Substitutions in a minibinder designed against a mycobacterial heme-binding protein

The target was a heme-binding protein from an unclassified Mycobacterium, possibly a single domain of it.

Target sequence: MMAGAVVLGGGAAAAQPPAPPPPAPPNCSPADWAGVRAGVAAAVSAYLYTHPPVNDFFATLKGQSREEMRPQVQQYMDANPQVRSELEAIRKPATDFLDRCR

Starting binder sequence: QFFLLSPGDAIVYNEFEDWLADVLIEKGMSIDDVTDEDIDDLAREFREYYEERFGSDKSLDYYKKIAKDFFFMHYVNFGPGQDFYPKR

Modelled complex:
């Protein structure tokens, strides 16, 4: 039921009269973070659907330990710099959010 | 052939994510420090937390699957080295 993200575009346009607590940090609320994560996950999904070899690569990692996965992913991305660059761009909104909302 | 999350599973998964953020901060761990053994331990801890709070009737294997799926999908979605929650 609560799966939809509430996007807080543009800031404080919707003023309300009753109880004026101090403002939450702008664009750093839990709802904002949930929205950023949802957007990145959707974009990664779309990327993998349109790039089957990349999707197949990640599928081979399922079930492996994190220690085993890391060198394989590094090797794959070193061999596929366009994939590395595109995924980094897709993930950037999450990186920027974390940098901004320390 | 395919693996579908029910609405109830999505709720547990989201609660695991929220719980994990607090636990990793408390332990001084980044998400990259978590080993497979740690994932099993976290699933056991989360089961105790979740069942005490919500009264769930799920097996330990259910929670282990939730945890493993979370860590795998986090890695797919965000890659290595990405904190998944803002620092305090």
């Amino acid at each position: 039921m609560m799966a939809g993200a509430v996007v807080l575009g543009g800031g404080a346009a919707a003023a309300q009269p009753p109880a004026p607590p101090p403002p939450a940090p702008p664009n750093c609320s839990p709802a904002d973070w949930a929205g950023v994560r949802a957007g990145v996950a959707a974009a990664v999904s779309a990327y993998l659907y349109t790039h089957p070899p990349v999707n197949d690569f990640f599928a081979t990692l399922k079930g492996q330990s994190r220690e085993e996965m890391r060198p394989q992913v590094q090797q794959y991305m070193d061999a596929n710099p366009q994939v590395r660059s595109e995924l980094e761009a897709i993930r950037k909104p999450a990186t920027d959010f974390l940098d901004r909302c320390r | 052939q395919f693996f579908l999350l029910s609405p109830g599973d999505a709720i547990v998964y989201n609660e695991f994510e929220d719980w994990l953020a607090d636990v990793l901060i408390e332990k001084g761990m980044s998400i990259d420090d978590v080993t497979d053994e740690d994932i099993d331990d976290l699933a056991r801890e989360f089961r105790e937390y979740y069942e005490e709070r919500f009264g769930s009737d799920k097996s330990l294997d259910y929670y282990k699957k939730i945890a493993k799926d979370f860590f795998f999908m986090h890695y797919v979605n965000f890659g290595p080295g990405q904190d998944f929650y803002p620092k305090r």

All structures and binding outcomes below are predictions drawn from modeled interfaces, not measurements.

Introducing Phe72→Asn + Phe78→Ile into the starting binder greatly lowered its predicted affinity. Both positions lay in the binder's third helix, where Phe72 had rested against target Leu61, Lys62 and Met69, and Phe78 against target Arg37, Val40 and Ala94. The variant could not be placed reliably on the target. Smaller side chains probably covered these largely nonpolar patches less well, although the effects could not be separated.

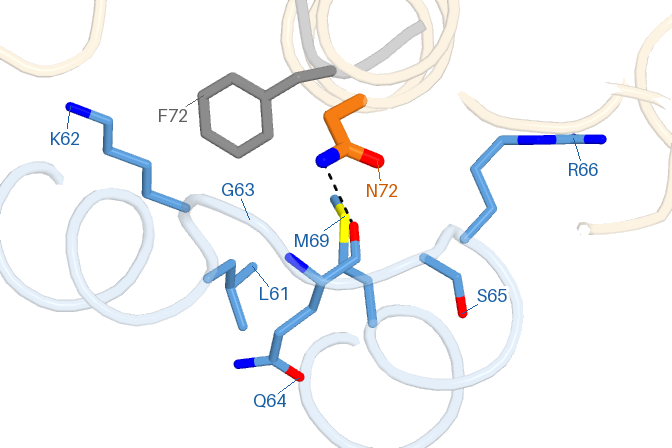
Phe72→Asn near target Leu61, Lys62 and Met69, with the old side chain in gray, the new one in orange and target residues in blue. The close-ups each come from a single predicted structure, whose polar contacts are dashed; some don't hold up in repeat predictions, and the text doesn't count them.

With Tyr75→Glu + Phe78→Tyr introduced, predicted affinity rose, and this variant became the baseline. In the third helix, Tyr75 had touched target Met69 and Val73; glutamate kept the Met69 contact and formed a salt bridge with target Arg70. Tyr78 still lay against target Arg37 and Val40, leaving Ala94 but adding a hydrogen bond to the Arg37 backbone. Binder Asp32 also engaged Arg70. Pairing this exposed arginine with acidic groups plausibly helped, though neither substitution was tested alone.

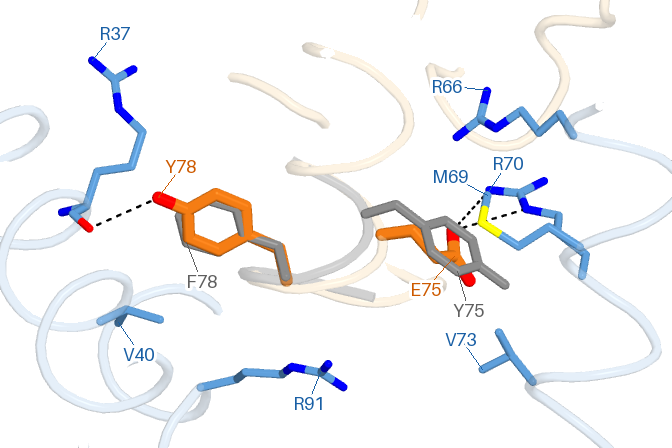
Tyr75→Glu + Phe78→Tyr with target Arg37, Val40, Met69, Arg70 and Val73.

For Leu5→Phe + Pro86→Lys, the prediction was poorer binding. Neither residue at loop position 5 touched the target consistently. In the binder's C-terminal tail, Pro86 had sat against target Trp33, Phe97 and Leu98, whereas lysine lay beside the similarly charged target Arg102. Binder Phe84 took up contact with Trp33 and Leu98. Charge repulsion may have contributed in this pose, but a role for Phe5 could not be excluded.

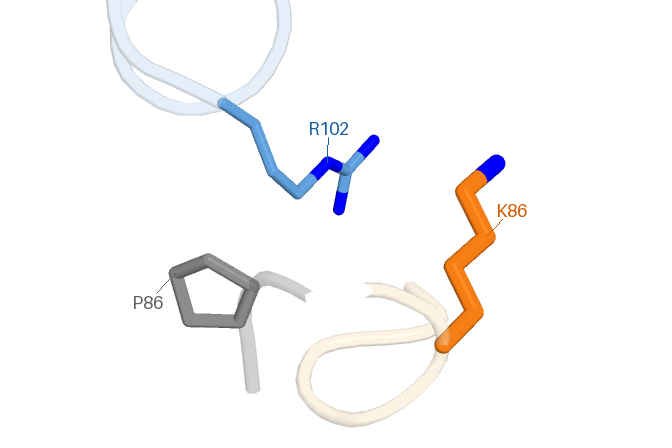
Pro86→Lys beside target Arg102, with the earlier binder superimposed on the new pose.

The binder with Lys65→Glu + Tyr78→Phe was predicted to be comparable to the baseline and was not retained. The change at position 65, in the third helix, removed a positive charge near target Lys62 without creating a steady contact. Phe78 gave up the hydrogen bond to target Arg37 but regained target Ala94. Unless the substitutions offset each other, the tyrosine hydroxyl mattered little.

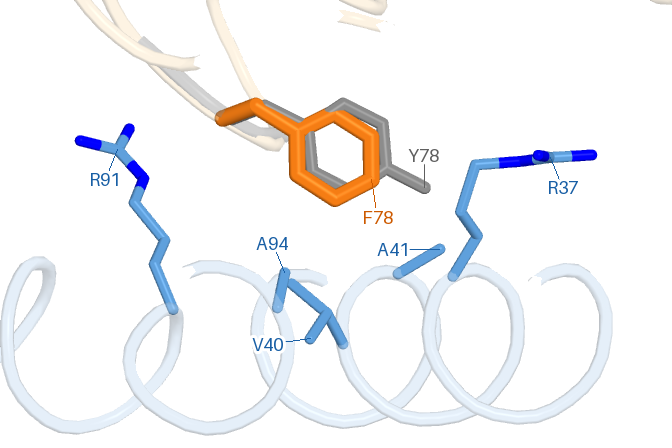
Tyr78→Phe among target Arg37, Val40 and Ala94.

Once Val76→Glu + Tyr85→Val were introduced, the modeled interaction weakened sharply, and no dependable binding arrangement emerged. Val76, in the third helix, had contacted target Phe58 and hydrogen-bonded through its backbone to target Arg91. Tyr85, in the tail, had leaned on target Trp33. Placing a carboxylate against a nonpolar ring was probably costly, as may have been the loss of the aromatic partner for Trp33.

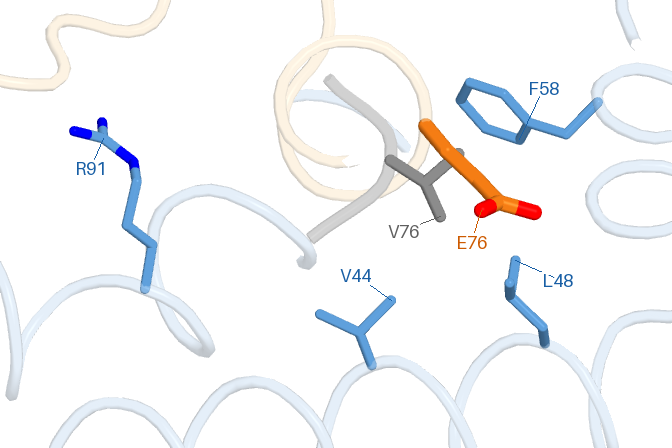
Val76→Glu with target Val44, Leu48, Phe58 and Arg91.

Introducing Phe3→Tyr + Val34→Pro lowered predicted affinity. Near the binder's N terminus, Tyr3 failed to keep the contact of Phe3 with target Lys62. In the loop before the second helix, Pro34 preserved a backbone hydrogen bond to target Arg66 and also rested against it. However, binder Ile31 lost its bond to Arg66, and binder Asp32 released target Arg70, which paired with binder Asp33 instead. Proline's rigid backbone may have reshaped this loop unfavorably.

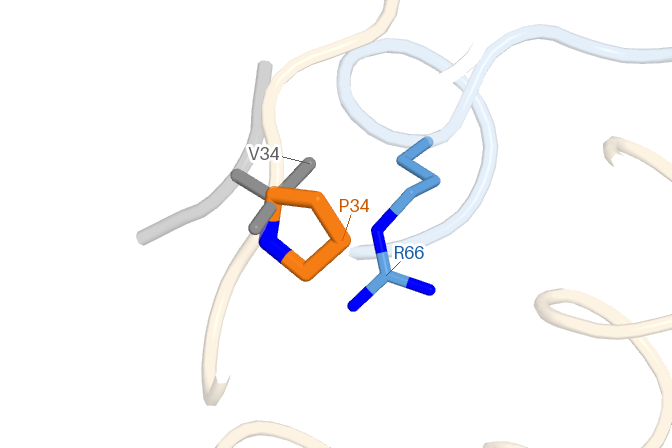
Val34→Pro beside target Arg66.

With Phe2→Leu + Asp32→Gly, predicted affinity held roughly steady, and the baseline was kept. Both residues at N-terminal position 2 only grazed the target. Gly32 lost the salt bridge to target Arg70 but retained the backbone hydrogen bond, while binder His74 gained a hydrogen bond to target Arg37. The Asp32 side chain therefore appeared dispensable in this setting.

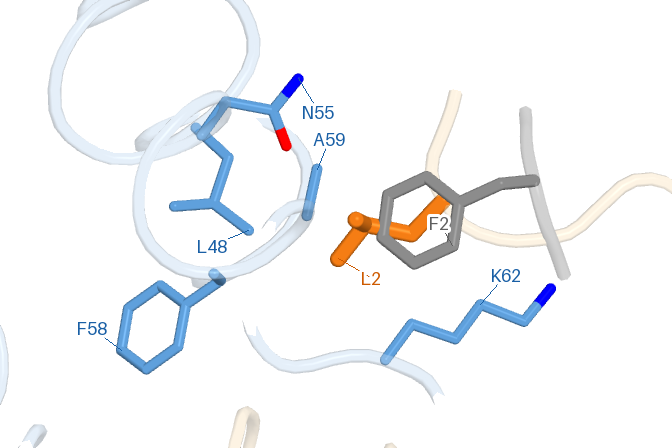
Phe2→Leu near target Leu48, Asn55 and Lys62.

Phe3→Trp + Phe71→Trp left predicted binding essentially unaffected and were not carried forward. Trp3 lost the contact with target Lys62, while Trp71, in the third helix, lay against target Arg66 as phenylalanine had. Binder Asp32 switched its salt bridge from target Arg70 to Arg66. The larger rings seemed to redistribute contacts without net benefit.

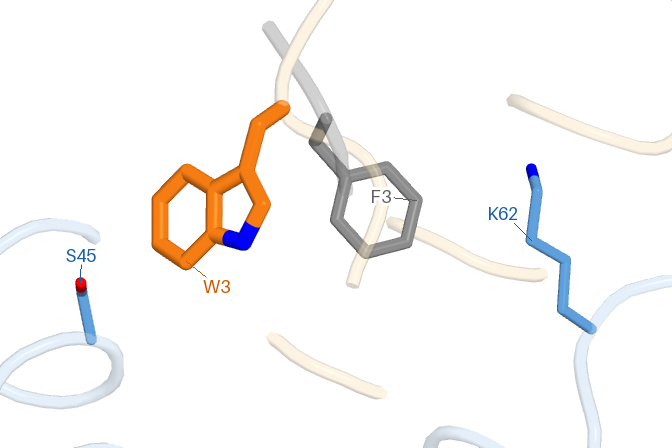
Phe3→Trp near target Ser45 and Lys62.

The binder with Asp32→Arg + Glu75→Tyr + Gln82→Asn + Pro86→Glu was a weaker predicted candidate than the baseline. Arg32 kept only its backbone bond to target Arg70, and Tyr75 traded its salt bridge with that arginine for contact with target Val73. In the tail, the shorter Asn82 scarcely reached target Thr95, and Glu86 left the Trp33 patch to brush target Arg102. Leaving Arg70 without these acidic partners was one plausible cause among several.

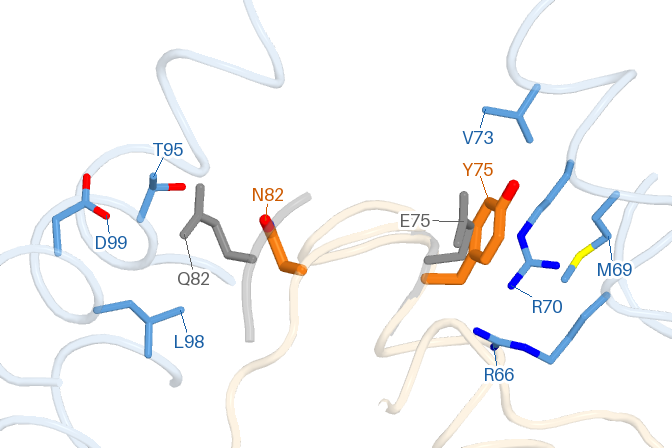
Glu75→Tyr + Gln82→Asn with target Met69, Arg70, Val73 and Thr95.

Once Ala10→Glu + Ile11→Ala + Glu17→Asp + Met29→Ile were introduced, the modeled interaction strengthened, and this variant became the baseline. Positions 10 and 11 in the first helix and 29 in the following loop made no lasting target contact before or after. Asp17, also in the first helix, kept the salt bridge that glutamate had made with target Arg37. The contacts did not explain the gain.

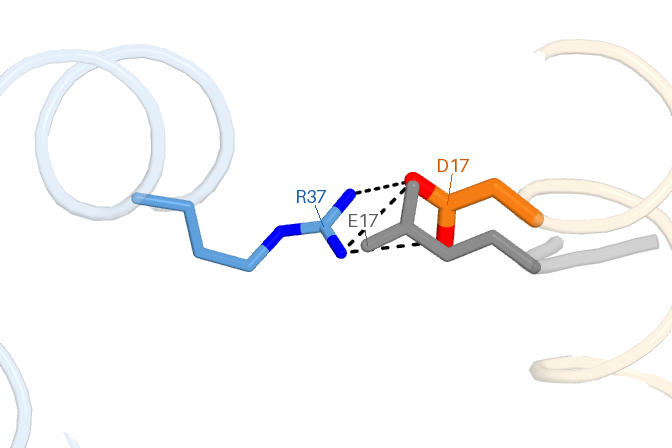
Glu17→Asp beside target Arg37.

Introducing Phe71→Glu + Phe72→Thr greatly reduced predicted affinity. Glu71 lay against target Arg66, which Phe71 had only skimmed in this baseline. Thr72, however, hardly reached the target Leu61, Lys62 and Met69 that phenylalanine had covered. Binder Asp36 also lost its hold on Arg66. As with Asn72, a small polar side chain seemed a poor replacement for the ring.

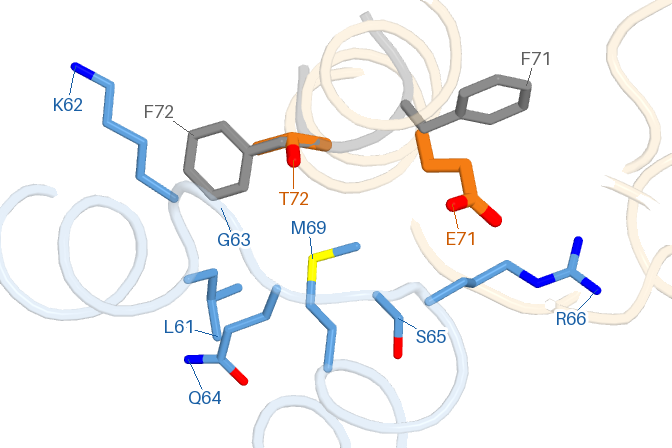
Phe71→Glu + Phe72→Thr with target Leu61, Lys62, Arg66 and Met69.

With Leu4→His + Pro86→Lys, predicted affinity rose, and the variant became the baseline. Loop position 4 had no persistent target contact in either form. Lys86 gave up proline's contacts with target Trp33 and Leu98, but its backbone hydrogen-bonded to target Arg102, as did that of binder Asp83. Because the same lysine had earlier accompanied a predicted loss, any benefit probably depended on the surrounding sequence and the tail's conformation rather than on its charge.

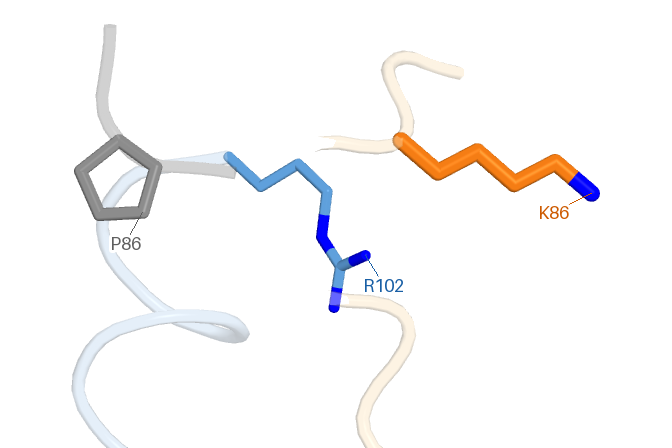
Pro86→Lys near target Arg102, with the preceding binder overlaid on the new pose.

For Gln1→Met + Asp32→Ser + Phe72→Met + Phe84→Leu, the prediction was much poorer binding. Met1 gained contact with target Ala41, but binder Phe2 left target Phe58 and Ala59. Ser32 kept only the backbone bond to target Arg70. Met72 retained target Met69 but lost Leu61 and Lys62. In the tail, Leu84 merely grazed target Leu98, whereas Phe84 had spanned Trp33, Arg37 and Leu98. Nonpolar character alone appeared insufficient to replace these rings, though no substitution was isolated.

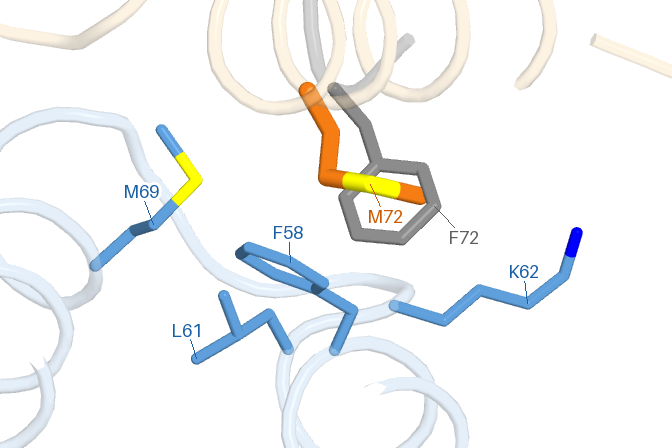
Phe72→Met among target Phe58, Leu61, Lys62 and Met69.

The binder with Gln1→Leu + Asp36→Tyr was predicted to be far weaker than the baseline. Position 1 remained marginal to the interface. Asp36, in the second helix, had touched target Ser65 and Arg66 and hydrogen-bonded to the backbone of Arg66 and Glu67, despite the latter's like charge. Tyr36 kept only the Ser65 contact, and binder Phe2 lost target Leu48 and Phe58. A compact hydrogen-bond acceptor probably suited this stretch of backbone better than a bulky ring.

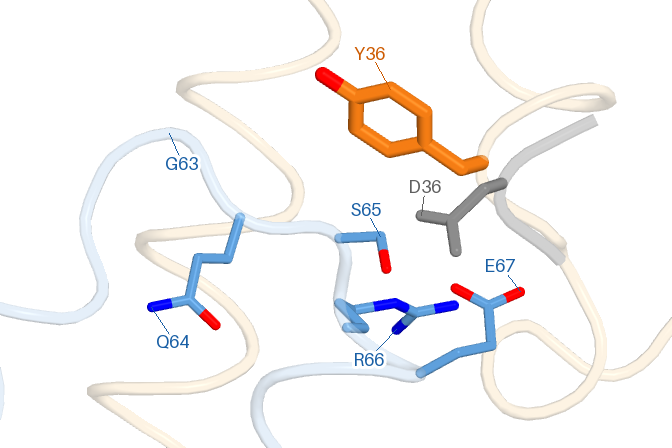
Asp36→Tyr with target Ser65, Arg66 and Glu67.

Once Asp17→Tyr + Val76→Asp + Gln82→Asp + Tyr85→Leu were introduced, the modeled interaction weakened severely, leaving no trustworthy pose. The original residues had supplied, respectively, the salt bridge to target Arg37, packing against Phe58, a hydrogen bond to Thr95 and contact with Trp33. An acid at position 76 had again been combined with loss of the ring at 85, so their effects remained entangled.

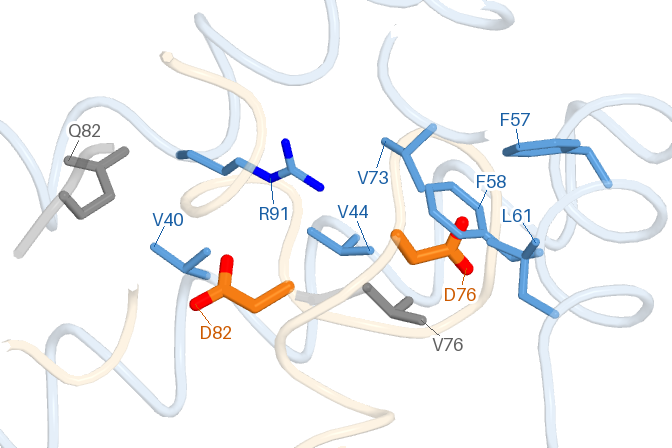
Val76→Asp + Gln82→Asp with target Phe58 and Arg91, the variant superimposed on the earlier design's pose.

Introducing Ile31→Lys + Asp32→Thr lowered predicted affinity. These loop residues kept their backbone bonds to target Arg66 and Arg70, but Thr32 lost the salt bridge and Lys31 brought a positive charge near target Arg37. The binder shifted, and its tail lost contacts with target Trp33, Thr95 and Arg102. Since Gly32 had been tolerated, repulsion involving Lys31 seemed the likelier cause.

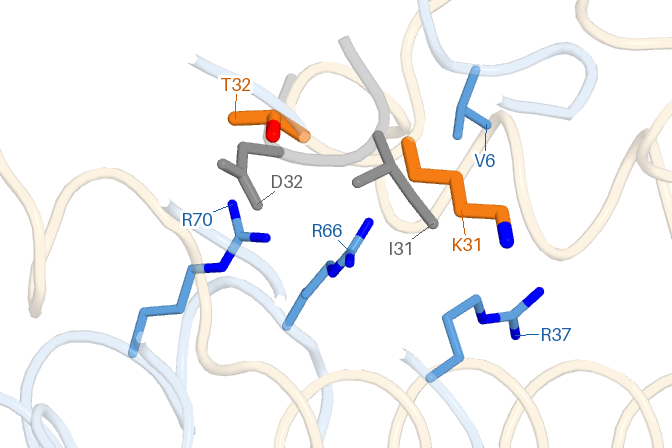
Ile31→Lys + Asp32→Thr with target Arg37, Arg66 and Arg70.

With Glu75→Gln + Phe84→Glu, predicted affinity fell steeply. Gln75 still touched target Met69 but lacked the charge to pair with target Arg70, and binder Asp32 lost its salt bridge there too. Glu84 stayed against target Trp33 and Leu98 but left Arg37, while binder Phe2 withdrew from target Phe58 and Ala59. Both the lost ion pairing and a carboxylate on a nonpolar patch could have contributed.

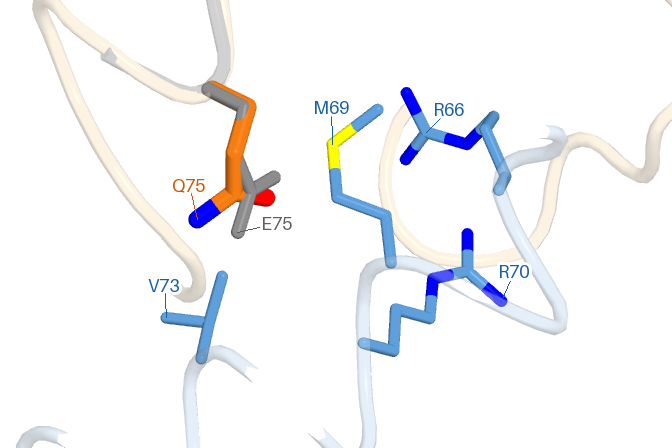
Glu75→Gln near target Arg66, Met69, Arg70 and Val73.

The best design overall carried Leu4→His + Ala10→Glu + Ile11→Ala + Glu17→Asp + Met29→Ile + Tyr75→Glu + Phe78→Tyr + Pro86→Lys. It was predicted to bind far better than the starting binder, with a confidently modeled interface.

Final binder sequence: QFFHLSPGDEAVYNEFDDWLADVLIEKGISIDDVTDEDIDDLAREFREYYEERFGSDKSLDYYKKIAKDFFFMHEVNYGPGQDFYKKR

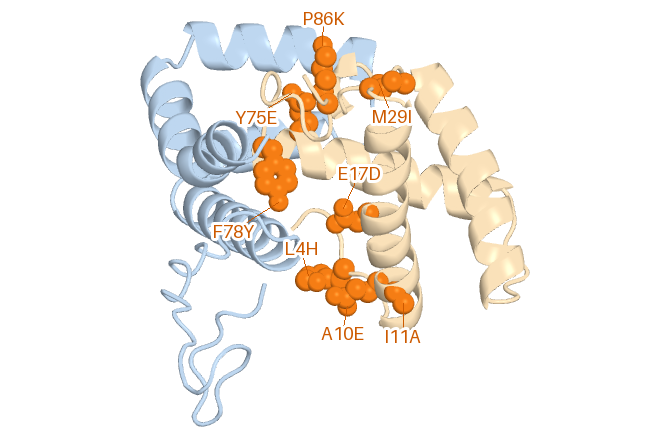
The final complex, with the target in pale blue, the binder in pale orange and side chains differing from the start as orange spheres.

Although substitutions were always made in combination, the predictions favored a consistent pattern. In the binder's third helix, they favored phenylalanine at 72 against target Leu61, Lys62 and Met69, nonpolar valine at 76 against target Phe58, and either aromatic ring at 78 against target Arg37 and Val40. In the tail, they favored rings at 84 and 85 near target Trp33 and glutamine at 82 reaching target Thr95. Acidic binder residues suited the target's positive charges, with 17 facing Arg37, 75 facing Arg70, and 69, never varied, facing Lys62. Binder Asp36 suited the backbone of target Arg66 and Glu67, while the loop from 31 to 34 bound Arg66 and Arg70 largely through its own backbone. The predictions argued against replacing the rings at 72, 84 and 85 with nonaromatic residues, neutralizing Glu75, or placing an acid at 76, a bulky ring at 36, proline at 34 or a positive charge at 31.